The target is a bAvd-like domain-containing protein from Anaerolineae.

Target sequence: MEESPIFTKTYDLLLWLIPATMKFPKEQRFVLAKRIQDTAFDFQEALLAAGMGMERTQRLQDADVLLRKLQVYIRMSVNLKFITVRQYEHVSKMTVEIGKILGGWRKKAGV

Starting minibinder sequence: DEDDDDDDDDDEEDEEEEEKRRAIGLIIFLKYLALLFFLLREYRRRNGGDKKKAKKFFKFLKKQAKKRGYANNPAAKRALKEAEKALQ

The predicted pose of the binder on its target:
Amino acid sequence: MEESPIFTKTYDLLLWLIPATMKFPKEQRFVLAKRIQDTAFDFQEALLAAGMGMERTQRLQDADVLLRKLQVYIRMSVNLKFITVRQYEHVSKMTVEIGKILGGWRKKAGV
Amino acid sequence: DEDDDDDDDDDEEDEEEEEKRRAIGLIIFLKYLALLFFLLREYRRRNGGDKKKAKKFFKFLKKQAKKRGYANNPAAKRALKEAEKALQ
């Protein structure tokens, strides 16, 4: 599987996101933080399924939507001041880089 | 009662932080491995023909276990062994 860069980058994204969201205000850990964590894990699943060729078109579309949802939630997080602007810039670069690789997968698959 | 005092210096605090990161990293690794195992069963049930991609991803996970220091972790070893059997 030559797609190891995207899986490594996704691993690192989750390793950054999960601890960061665990530091959210106590009330938000069961709302926004959990939403981010669940979306990130759903993204991981969709990406792996697509990489293994299982319903590749649908799974690539799912992965794209999930990544875009993550970006919305990360933006909400900085707007609500749960993460700093510097943290936002860091994690945004990670999601953009992953998005570029995912975009390449989608182009090859004709989606 | 021993856990009552956090009276140690910077070294203790750094180790605690590292331990938390390692625990989260292990969870991410185990999640990937659990997903691989689940998807392998889906391939077999759906008569999927491309087991090569699953084997390549398993090799990636073995490399990640070594890179991130999970190769000797008992849960990781069990999960890797189970996945290897499912691939053969």
């Amino acid at each position: 599987m030559e797609e190891s860069p995207i899986f490594t980058k996704t691993y690192d994204l989750l390793l950054w996101l999960i601890p960061a969201t665990m530091k959210f205000p106590k009330e938000q850990r069961f709302v926004l933080a959990k939403r981010i964590q669940d979306t990130a894990f759903d993204f991981q699943e969709a990406l792996l399924a697509a990489g293994m060729g299982m319903e590749r078109t649908q799974r690539l579309q799912d992965a794209d939507v999930l990544l875009r949802k993550l970006q919305v939630y990360i933006r909400m997080s900085v707007n609500l001041k749960f993460i700093t602007v510097r943290q936002y810039e860091h994690v945004s670069k990670m999601t953009v880089e992953i998005g570029k690789i995912l975009g390449g997968w989608r182009k090859k698959a004709g989606v | 009662d021993e856990d009552d005092d956090d009276d140690d210096d910077d070294d203790e605090e750094d180790e605690e932080e590292e331990e938390k990161r390692r625990a989260i990293g292990l969870i991410i690794f185990l999640k990937y491995l659990a997903l691989l195992f689940f998807l392998l069963r889906e391939y077999r049930r759906r008569n999927g023909g491309d087991k090569k991609k699953a084997k390549k991803f398993f090799k990636f996970l073995k490399k990640q276990a070594k890179k991130r220091g999970y190769a000797n972790n008992p849960a990781a070893k069990r999960a890797l062994k189970e996945a290897e059997k499912a691939l053969q």

All structures here are predicted, and every effect on binding is computed from them rather than measured.

## Step 1: K31R/F57V/R68H

The starting sequence is our first working design. Its K31 packs against target F41, and its F57 against target F7 and L48, while its R68 lies on target Y11 and forms a salt bridge with D12. The triple substitution comes out behind in the prediction and is dropped. No reliable pose emerges, so the responsible change cannot be identified.

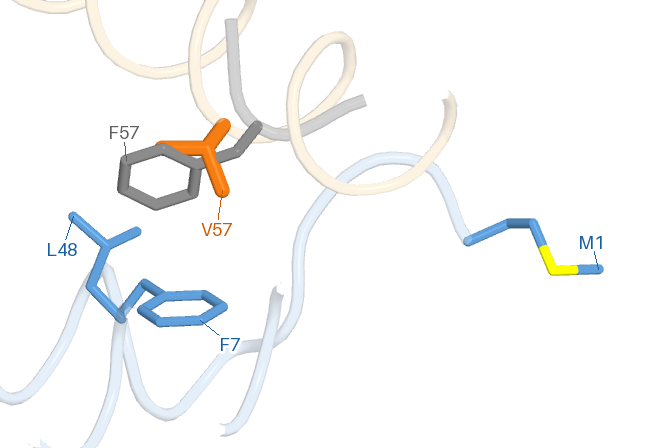
F57V near target M1, F7 and L48, with the old side chain gray, the new one orange and target residues blue. The close-ups each come from a single predicted structure, whose polar contacts are dashed; the description keeps to bonds found in a majority of the models.

## Step 2: I28L/K31H/K56E

Binder I28 nestles among target Y11, L14, L15 and I18, K31 rests on target F41, and K56 grazes target M1. The calculation disfavors this set, and the working design stays. The binding mode is uncertain, though reshaping I28 could plausibly disturb its hydrophobic patch.

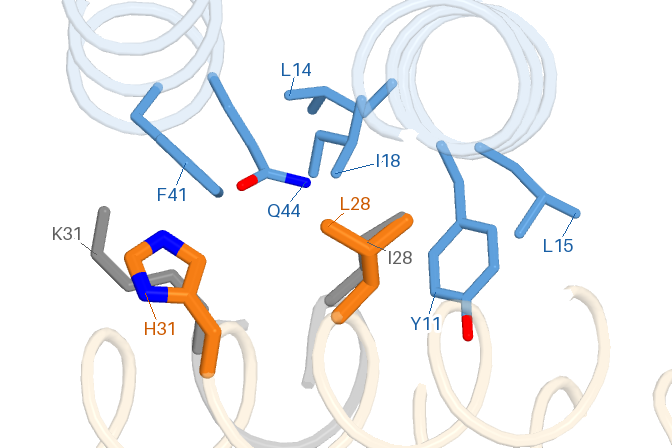
I28L/K31H with target Y11, L14, L15, I18, F41 and Q44.

## Step 3: I28F/L35F

Two aliphatic residues on the binder's first helix become aromatic: I28, on the target patch around L14 and L15, and L35, against target Q44 and E45. The pair is predicted to diminish binding sharply and is discarded. The rings may be too bulky, but there is no dependable structure to confirm it.

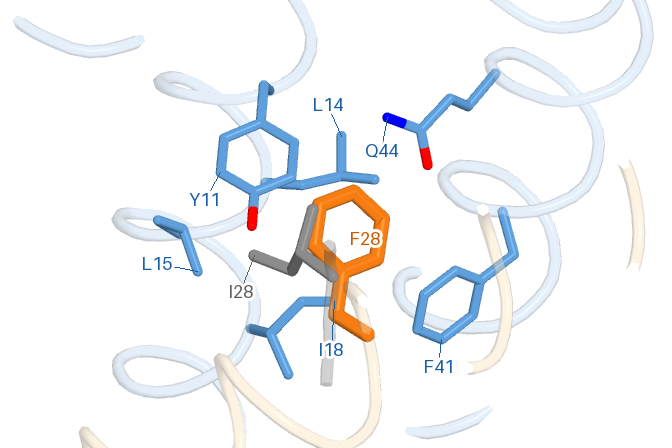
I28F with target Y11, L14, L15, I18, F41 and Q44.

## Step 4: F60M/R68K

On the binder's second helix, F60 covers target F7 and T8, and R68 engages target Y11 and D12. This variant falls far behind in the prediction and is not kept. Its placement is unresolved. Although the substitutions preserve hydrophobicity and charge, each removes a flat group, a ring or a guanidinium, that may pack well against aromatic residues.

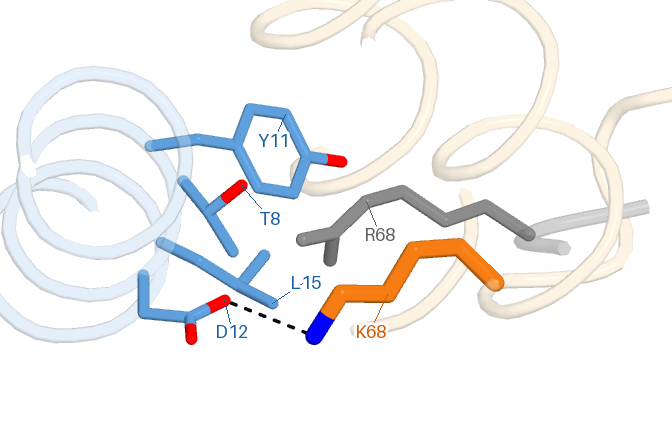
R68K with target T8, Y11, D12 and L15.

## Step 5: K31V

Binder K31 leans on the ring of target F41. Replacing it leaves predicted binding about the same, so the working design keeps lysine. Valine still packs against F41, suggesting that lysine's hydrocarbon stem matters more to this contact than its charge.

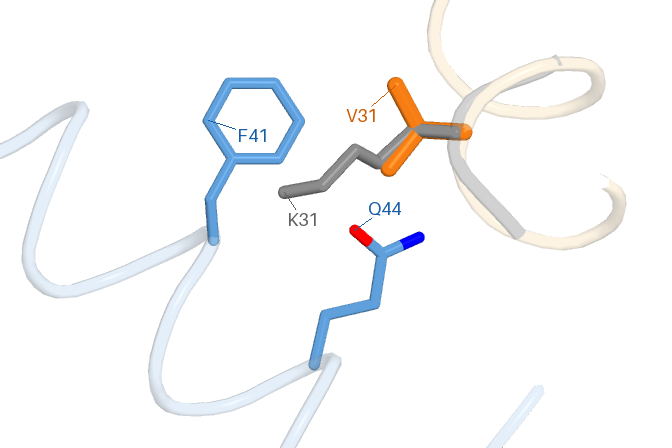
K31V with target F41 and Q44.

## Step 6: L35M/F57D

Binder L35 lies against target Q44 and E45, and binder F57 against target F7 and L48. The substitutions are disfavored by the calculation and set aside. No trustworthy pose results. Putting a carboxylate against a hydrophobic surface is a likely cost, although L35M may contribute too.

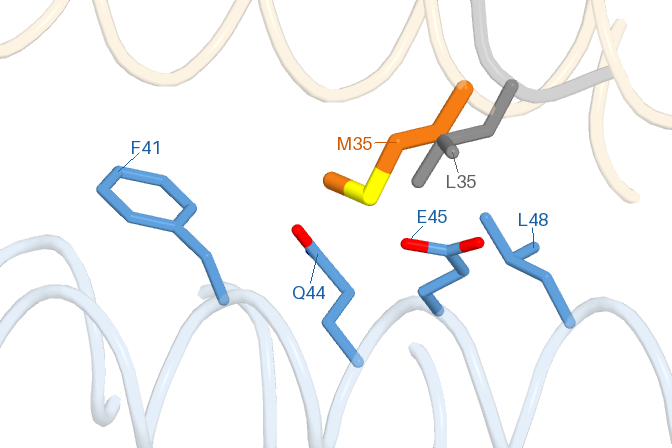
L35M with target F41, Q44, E45 and L48.

## Step 7: E42K

Near the end of the binder's first helix, E42 packs against target M54. Reversing its charge is predicted to boost binding, and E42K enters the working design.

The lysine only brushes M54. Elsewhere, binder I28 gains a backbone hydrogen bond to target Q44, while binder R46 loses its salt bridge with target E55. A small shift in the pose may be involved, but the local contacts do not explain the gain.

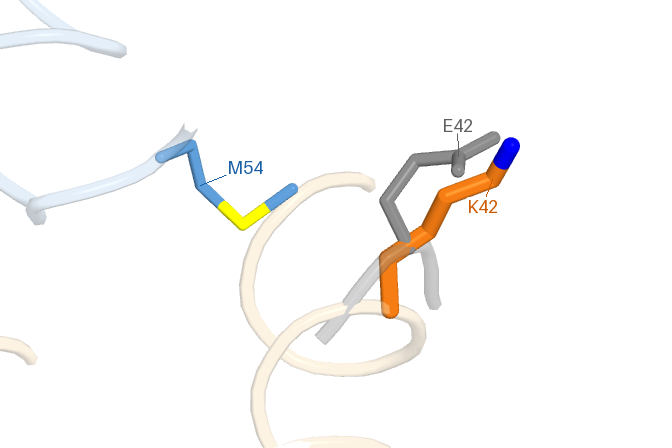
E42K with target M54.

## Step 8: E17T/I28V/L36P

Binder E17 forms a salt bridge with target K23, I28 packs against target Y11, L14 and L15, and L36 touches target M52. The calculation strongly disfavors the combination, which is dropped. With no credible pose, we can only infer liabilities: threonine cannot make the salt bridge, valine fills less space, and proline tends to break a helix.

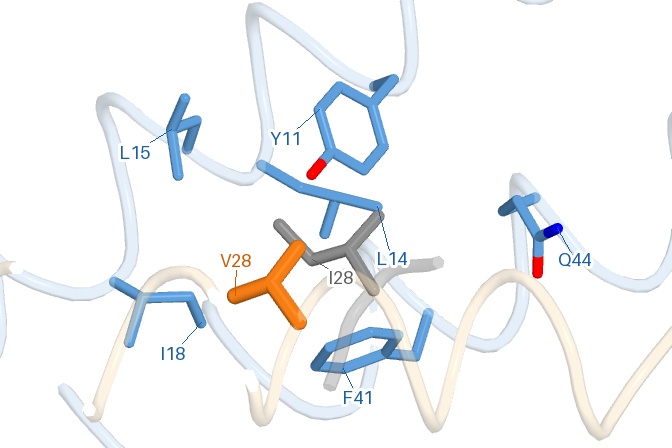
I28V with target Y11, L14, L15, I18, F41 and Q44.

## Step 9: E17R/R46Y/K53E

Binder E17 pairs with target K23, and loop residue R46 skims target M54 and E55. Binder K53 packs against target M52, close to the like charge of R56. The variant comes out behind in the prediction, leaving the working design unchanged.

In the binder, R17 finds no steady partner, Y46 grazes target M54, and E53 packs against target G51. Binder Y32 and L40 gain packing on target L14 and M52, respectively, but Y32 loses its hold on target F7, and the bond from I28 to target Q44 disappears. These losses and the missing salt bridge may outweigh any relief of repulsion.

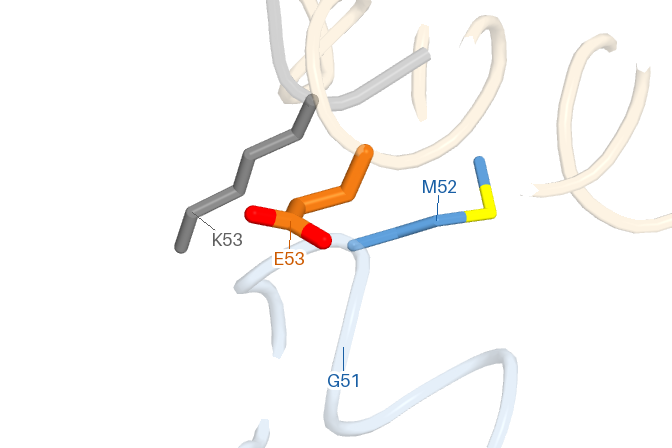
K53E with target G51 and M52.

## Step 10: I28L

Binder I28 packs against target Y11, L14 and L15, and its backbone bonds to target Q44. This substitution alone is predicted to diminish binding greatly, so isoleucine stays. The complex no longer has a convincing pose. Since leucine matches isoleucine in size and hydrophobicity, the patch probably selects for shape, including branching at the beta carbon.

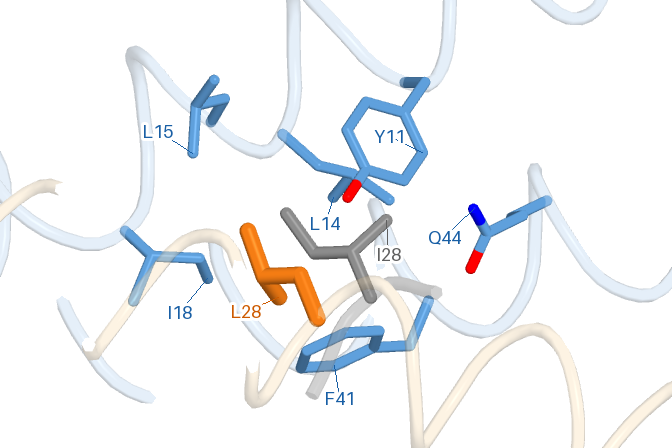
I28L with target Y11, L14, L15, I18, F41 and Q44.

## Step 11: L35E/L39A/K56F

Binder L35 contacts target E45 and L48, L39 spans target L48, A49, M52 and M54, and K56 lightly touches target M1. The result lands far behind in the prediction and is discarded.

Binder E35 now presses against the like charge of target E45, A39 reaches only target M52, and F56 grazes target E2. Binder Y32 and F60 make new contacts with target Y11, but the salt bridge to target K23 and the backbone bonds from binder G25 and I28 are lost. Repulsion and reduced packing together are a likely explanation.

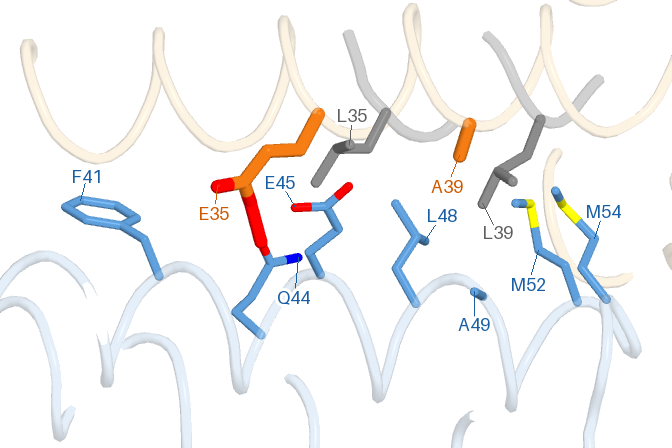
L39A/L35E with target F41, Q44, E45, L48, A49, M52 and M54.

## Step 12: E17D/K31E/Y32F

Binder E17 pairs with target K23, and K31 rests on target F41. Binder Y32 hydrogen-bonds to the backbone of target F7 and packs against F7, Y11 and Q44. The calculation disfavors these substitutions, and none is kept.

The shorter D17 hardly reaches target K23, while E31 still contacts target F41. F32 packs against target Y11, Q44 and L48 but has no hydroxyl to bond with F7. Binder I28 also loses its bond to target Q44. The missing polar contacts probably account for the decline.

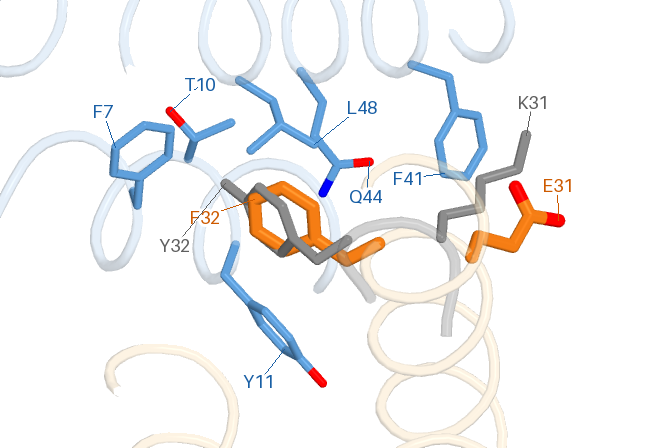
Y32F/K31E with target F7, T10, Y11, F41, Q44 and L48.

## Step 13: D8V

Binder D8, in the acidic N-terminal stretch, has no steady contact with the target. The variant comes out about level in the prediction and is not adopted. Valine finds no partner either, as expected away from the interface, although binder Y43 picks up packing against target E55.

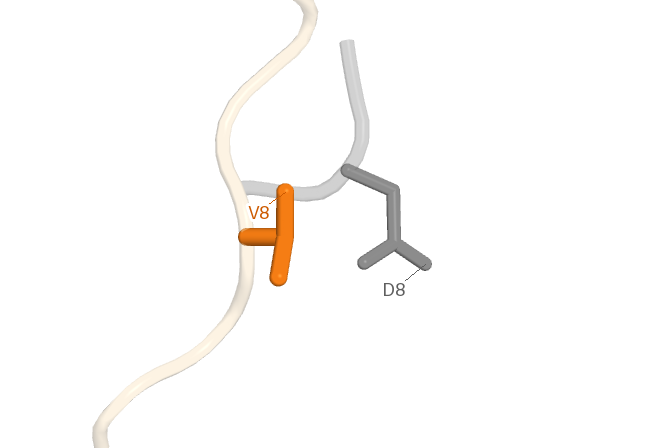
D8V, with the old binder laid onto the new pose and no target residue close enough to draw.

## Step 14: F29M/Q64E

Binder F29 packs against target Y11, while Q64, on the second helix, skims target T8 and Y11. The pair is favored by the calculation, and both join the working design.

M29 retains the Y11 contact, and E64 forms a hydrogen bond with target T8. The carboxylate is a good acceptor for a threonine hydroxyl, and flexible methionine may settle more easily against the ring. Either or both could supply the gain.

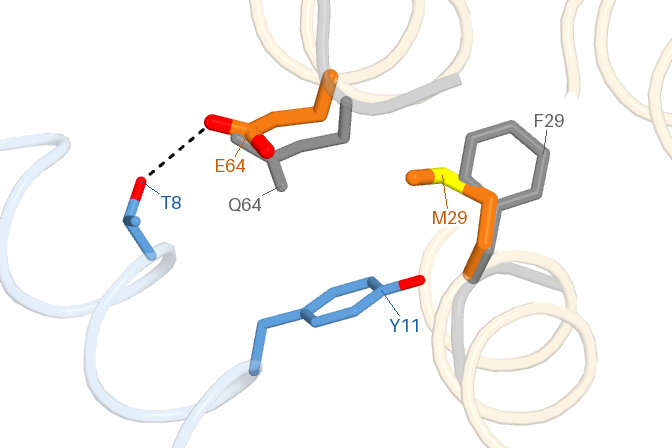
F29M/Q64E with target T8 and Y11.

## Step 15: I28K/F60Y

Binder I28 occupies the patch formed by target Y11, L14 and L15, and F60 lies over target S4, F7 and T8. A large loss of binding is predicted, and the working design stands. No pose is well supported. Lysine would bring charge into a hydrophobic site that already appears selective, while the effect of the tyrosine hydroxyl cannot be separated out.

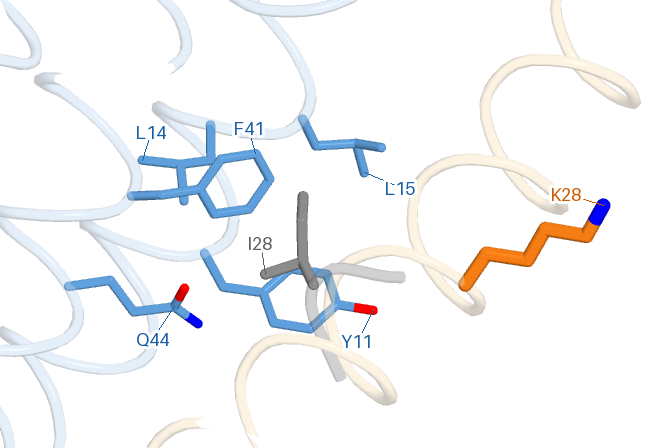
I28K, laid onto the earlier design's pose, with target Y11, L14, L15, F41 and Q44.

## Step 16: M29S

Binder M29 rests against target Y11. Its replacement is heavily disfavored by the calculation, so methionine remains. The variant cannot be placed reliably. Phenylalanine and methionine both reach Y11, whereas serine is probably too small and polar to cover the ring and may also weaken the helix.

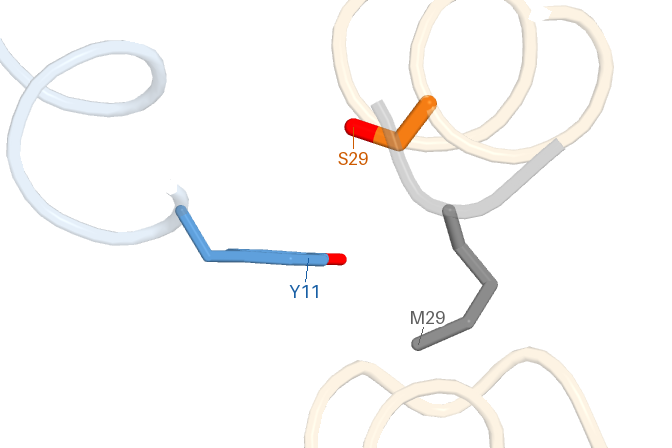
M29S, laid onto the earlier design's pose, with target Y11.

## Step 17: L36F/E64I/R68F

Binder L36 touches target M52, E64 bonds to target T8, and R68 engages target Y11 and D12. This set comes out far behind in the prediction and is dropped. The pose is doubtful, but isoleucine and phenylalanine side chains cannot reproduce the hydrogen bond and salt bridge. Extra bulk at binder position 36 may add to the cost.

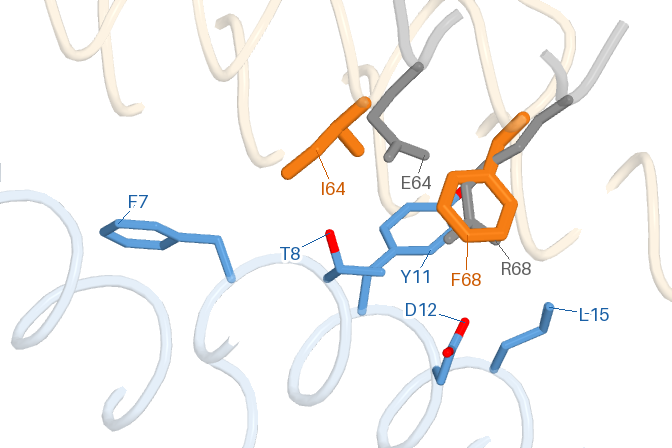
R68F/E64I with target F7, T8, Y11, D12 and L15.

## Step 18: K31R/F57V/Y70F

Binder K31 packs against target F41 and Q44, F57 contacts target F7 and L48, and loop residue Y70 grazes target Y11. Together the substitutions are predicted to boost binding, and all enter the working design.

R31 keeps the packing and adds hydrogen bonds to target Q44 and the F41 backbone, a task well suited to guanidinium. V57 contacts target F7, G51 and M52, while F70 still only brushes Y11. Binder I28 and Y32 gain packing on target I18 and L48, respectively, and Y43 bonds to target E55. Binder I24 loses target M22, and L39 loses target M54.

The new hydrogen bonds plausibly help. K31R/F57V also appeared in step 1, which suggests that R68H was costly there, although the background sequence differs too.

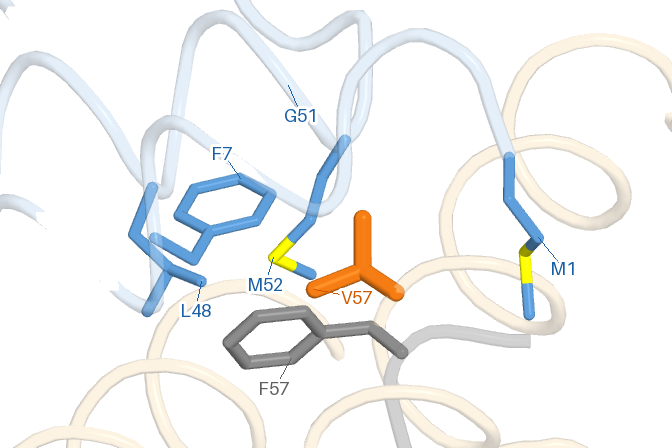
F57V with target M1, F7, L48, G51 and M52.

## Step 19: R31W/L36V/V57I

Binder R31 bonds to target Q44 and the F41 backbone, L36 packs against target M52, and V57 meets target F7, G51 and M52. The calculation disfavors this variant by a wide margin, and it is not kept.

W31 still packs against F41 and bonds to Q44, but loses the backbone bond. V36 contacts target L48 instead of M52. Binder I57 and L35 also gain L48, and L35 gains Q44, while I28 loses its bond to Q44. The added packing apparently fails to offset what is lost.

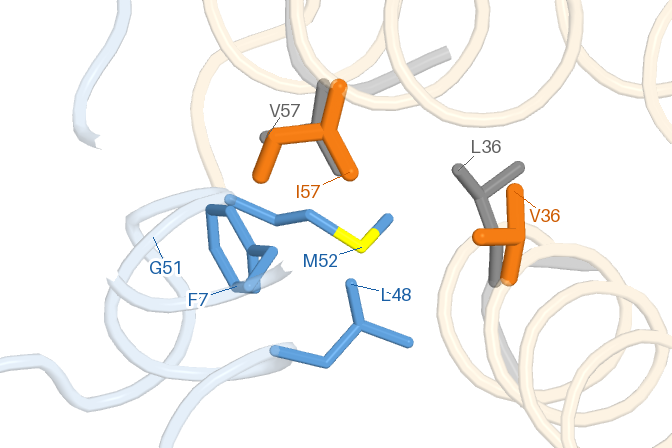
V57I/L36V with target F7, L48, G51 and M52.

## What the target wants

The best design carries F29M/K31R/E42K/F57V/Q64E/Y70F. It comes out far ahead of the start in the prediction, with a confidently modelled interface.

Final sequence: DEDDDDDDDDDEEDEEEEEKRRAIGLIIMLRYLALLFFLLRKYRRRNGGDKKKAKKVFKFLKKEAKKRGFANNPAAKRALKEAEKALQ

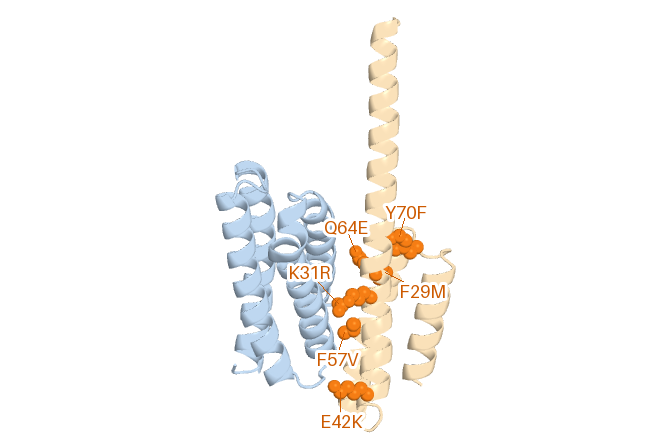
The final complex, with the target pale blue, the binder pale orange and side chains that differ from the start as orange spheres.

The predictions favor a closely fitted hydrophobic core around target Y11, L14, L15 and I18. The clearest preferences are isoleucine at binder position 28 and a sizeable nonpolar residue, such as methionine, at 29. The favored design also covers target L48, A49 and M52 with L36, L39 and L40, and meets target F7 with V57 and F60.

Around this packing, the predictions favor polar groups that reach specific partners, though this evidence comes from combined substitutions. Binder E17 pairs with target K23, R31 with target F41 and Q44, Y32 with the target F7 backbone, Y43 with target E55, E64 with target T8, and R68 with target D12. Lysine is favored over glutamate at binder position 42 for unclear reasons, even though it ends up near target R59.

The calculations argue against reshaping binder I28 or putting serine at position 29. More tentatively, they discourage acidic residues at binder positions 35 and 57, shrinking L39, proline within the first helix, and giving up hydrogen bonds or salt bridges for hydrophobic bulk.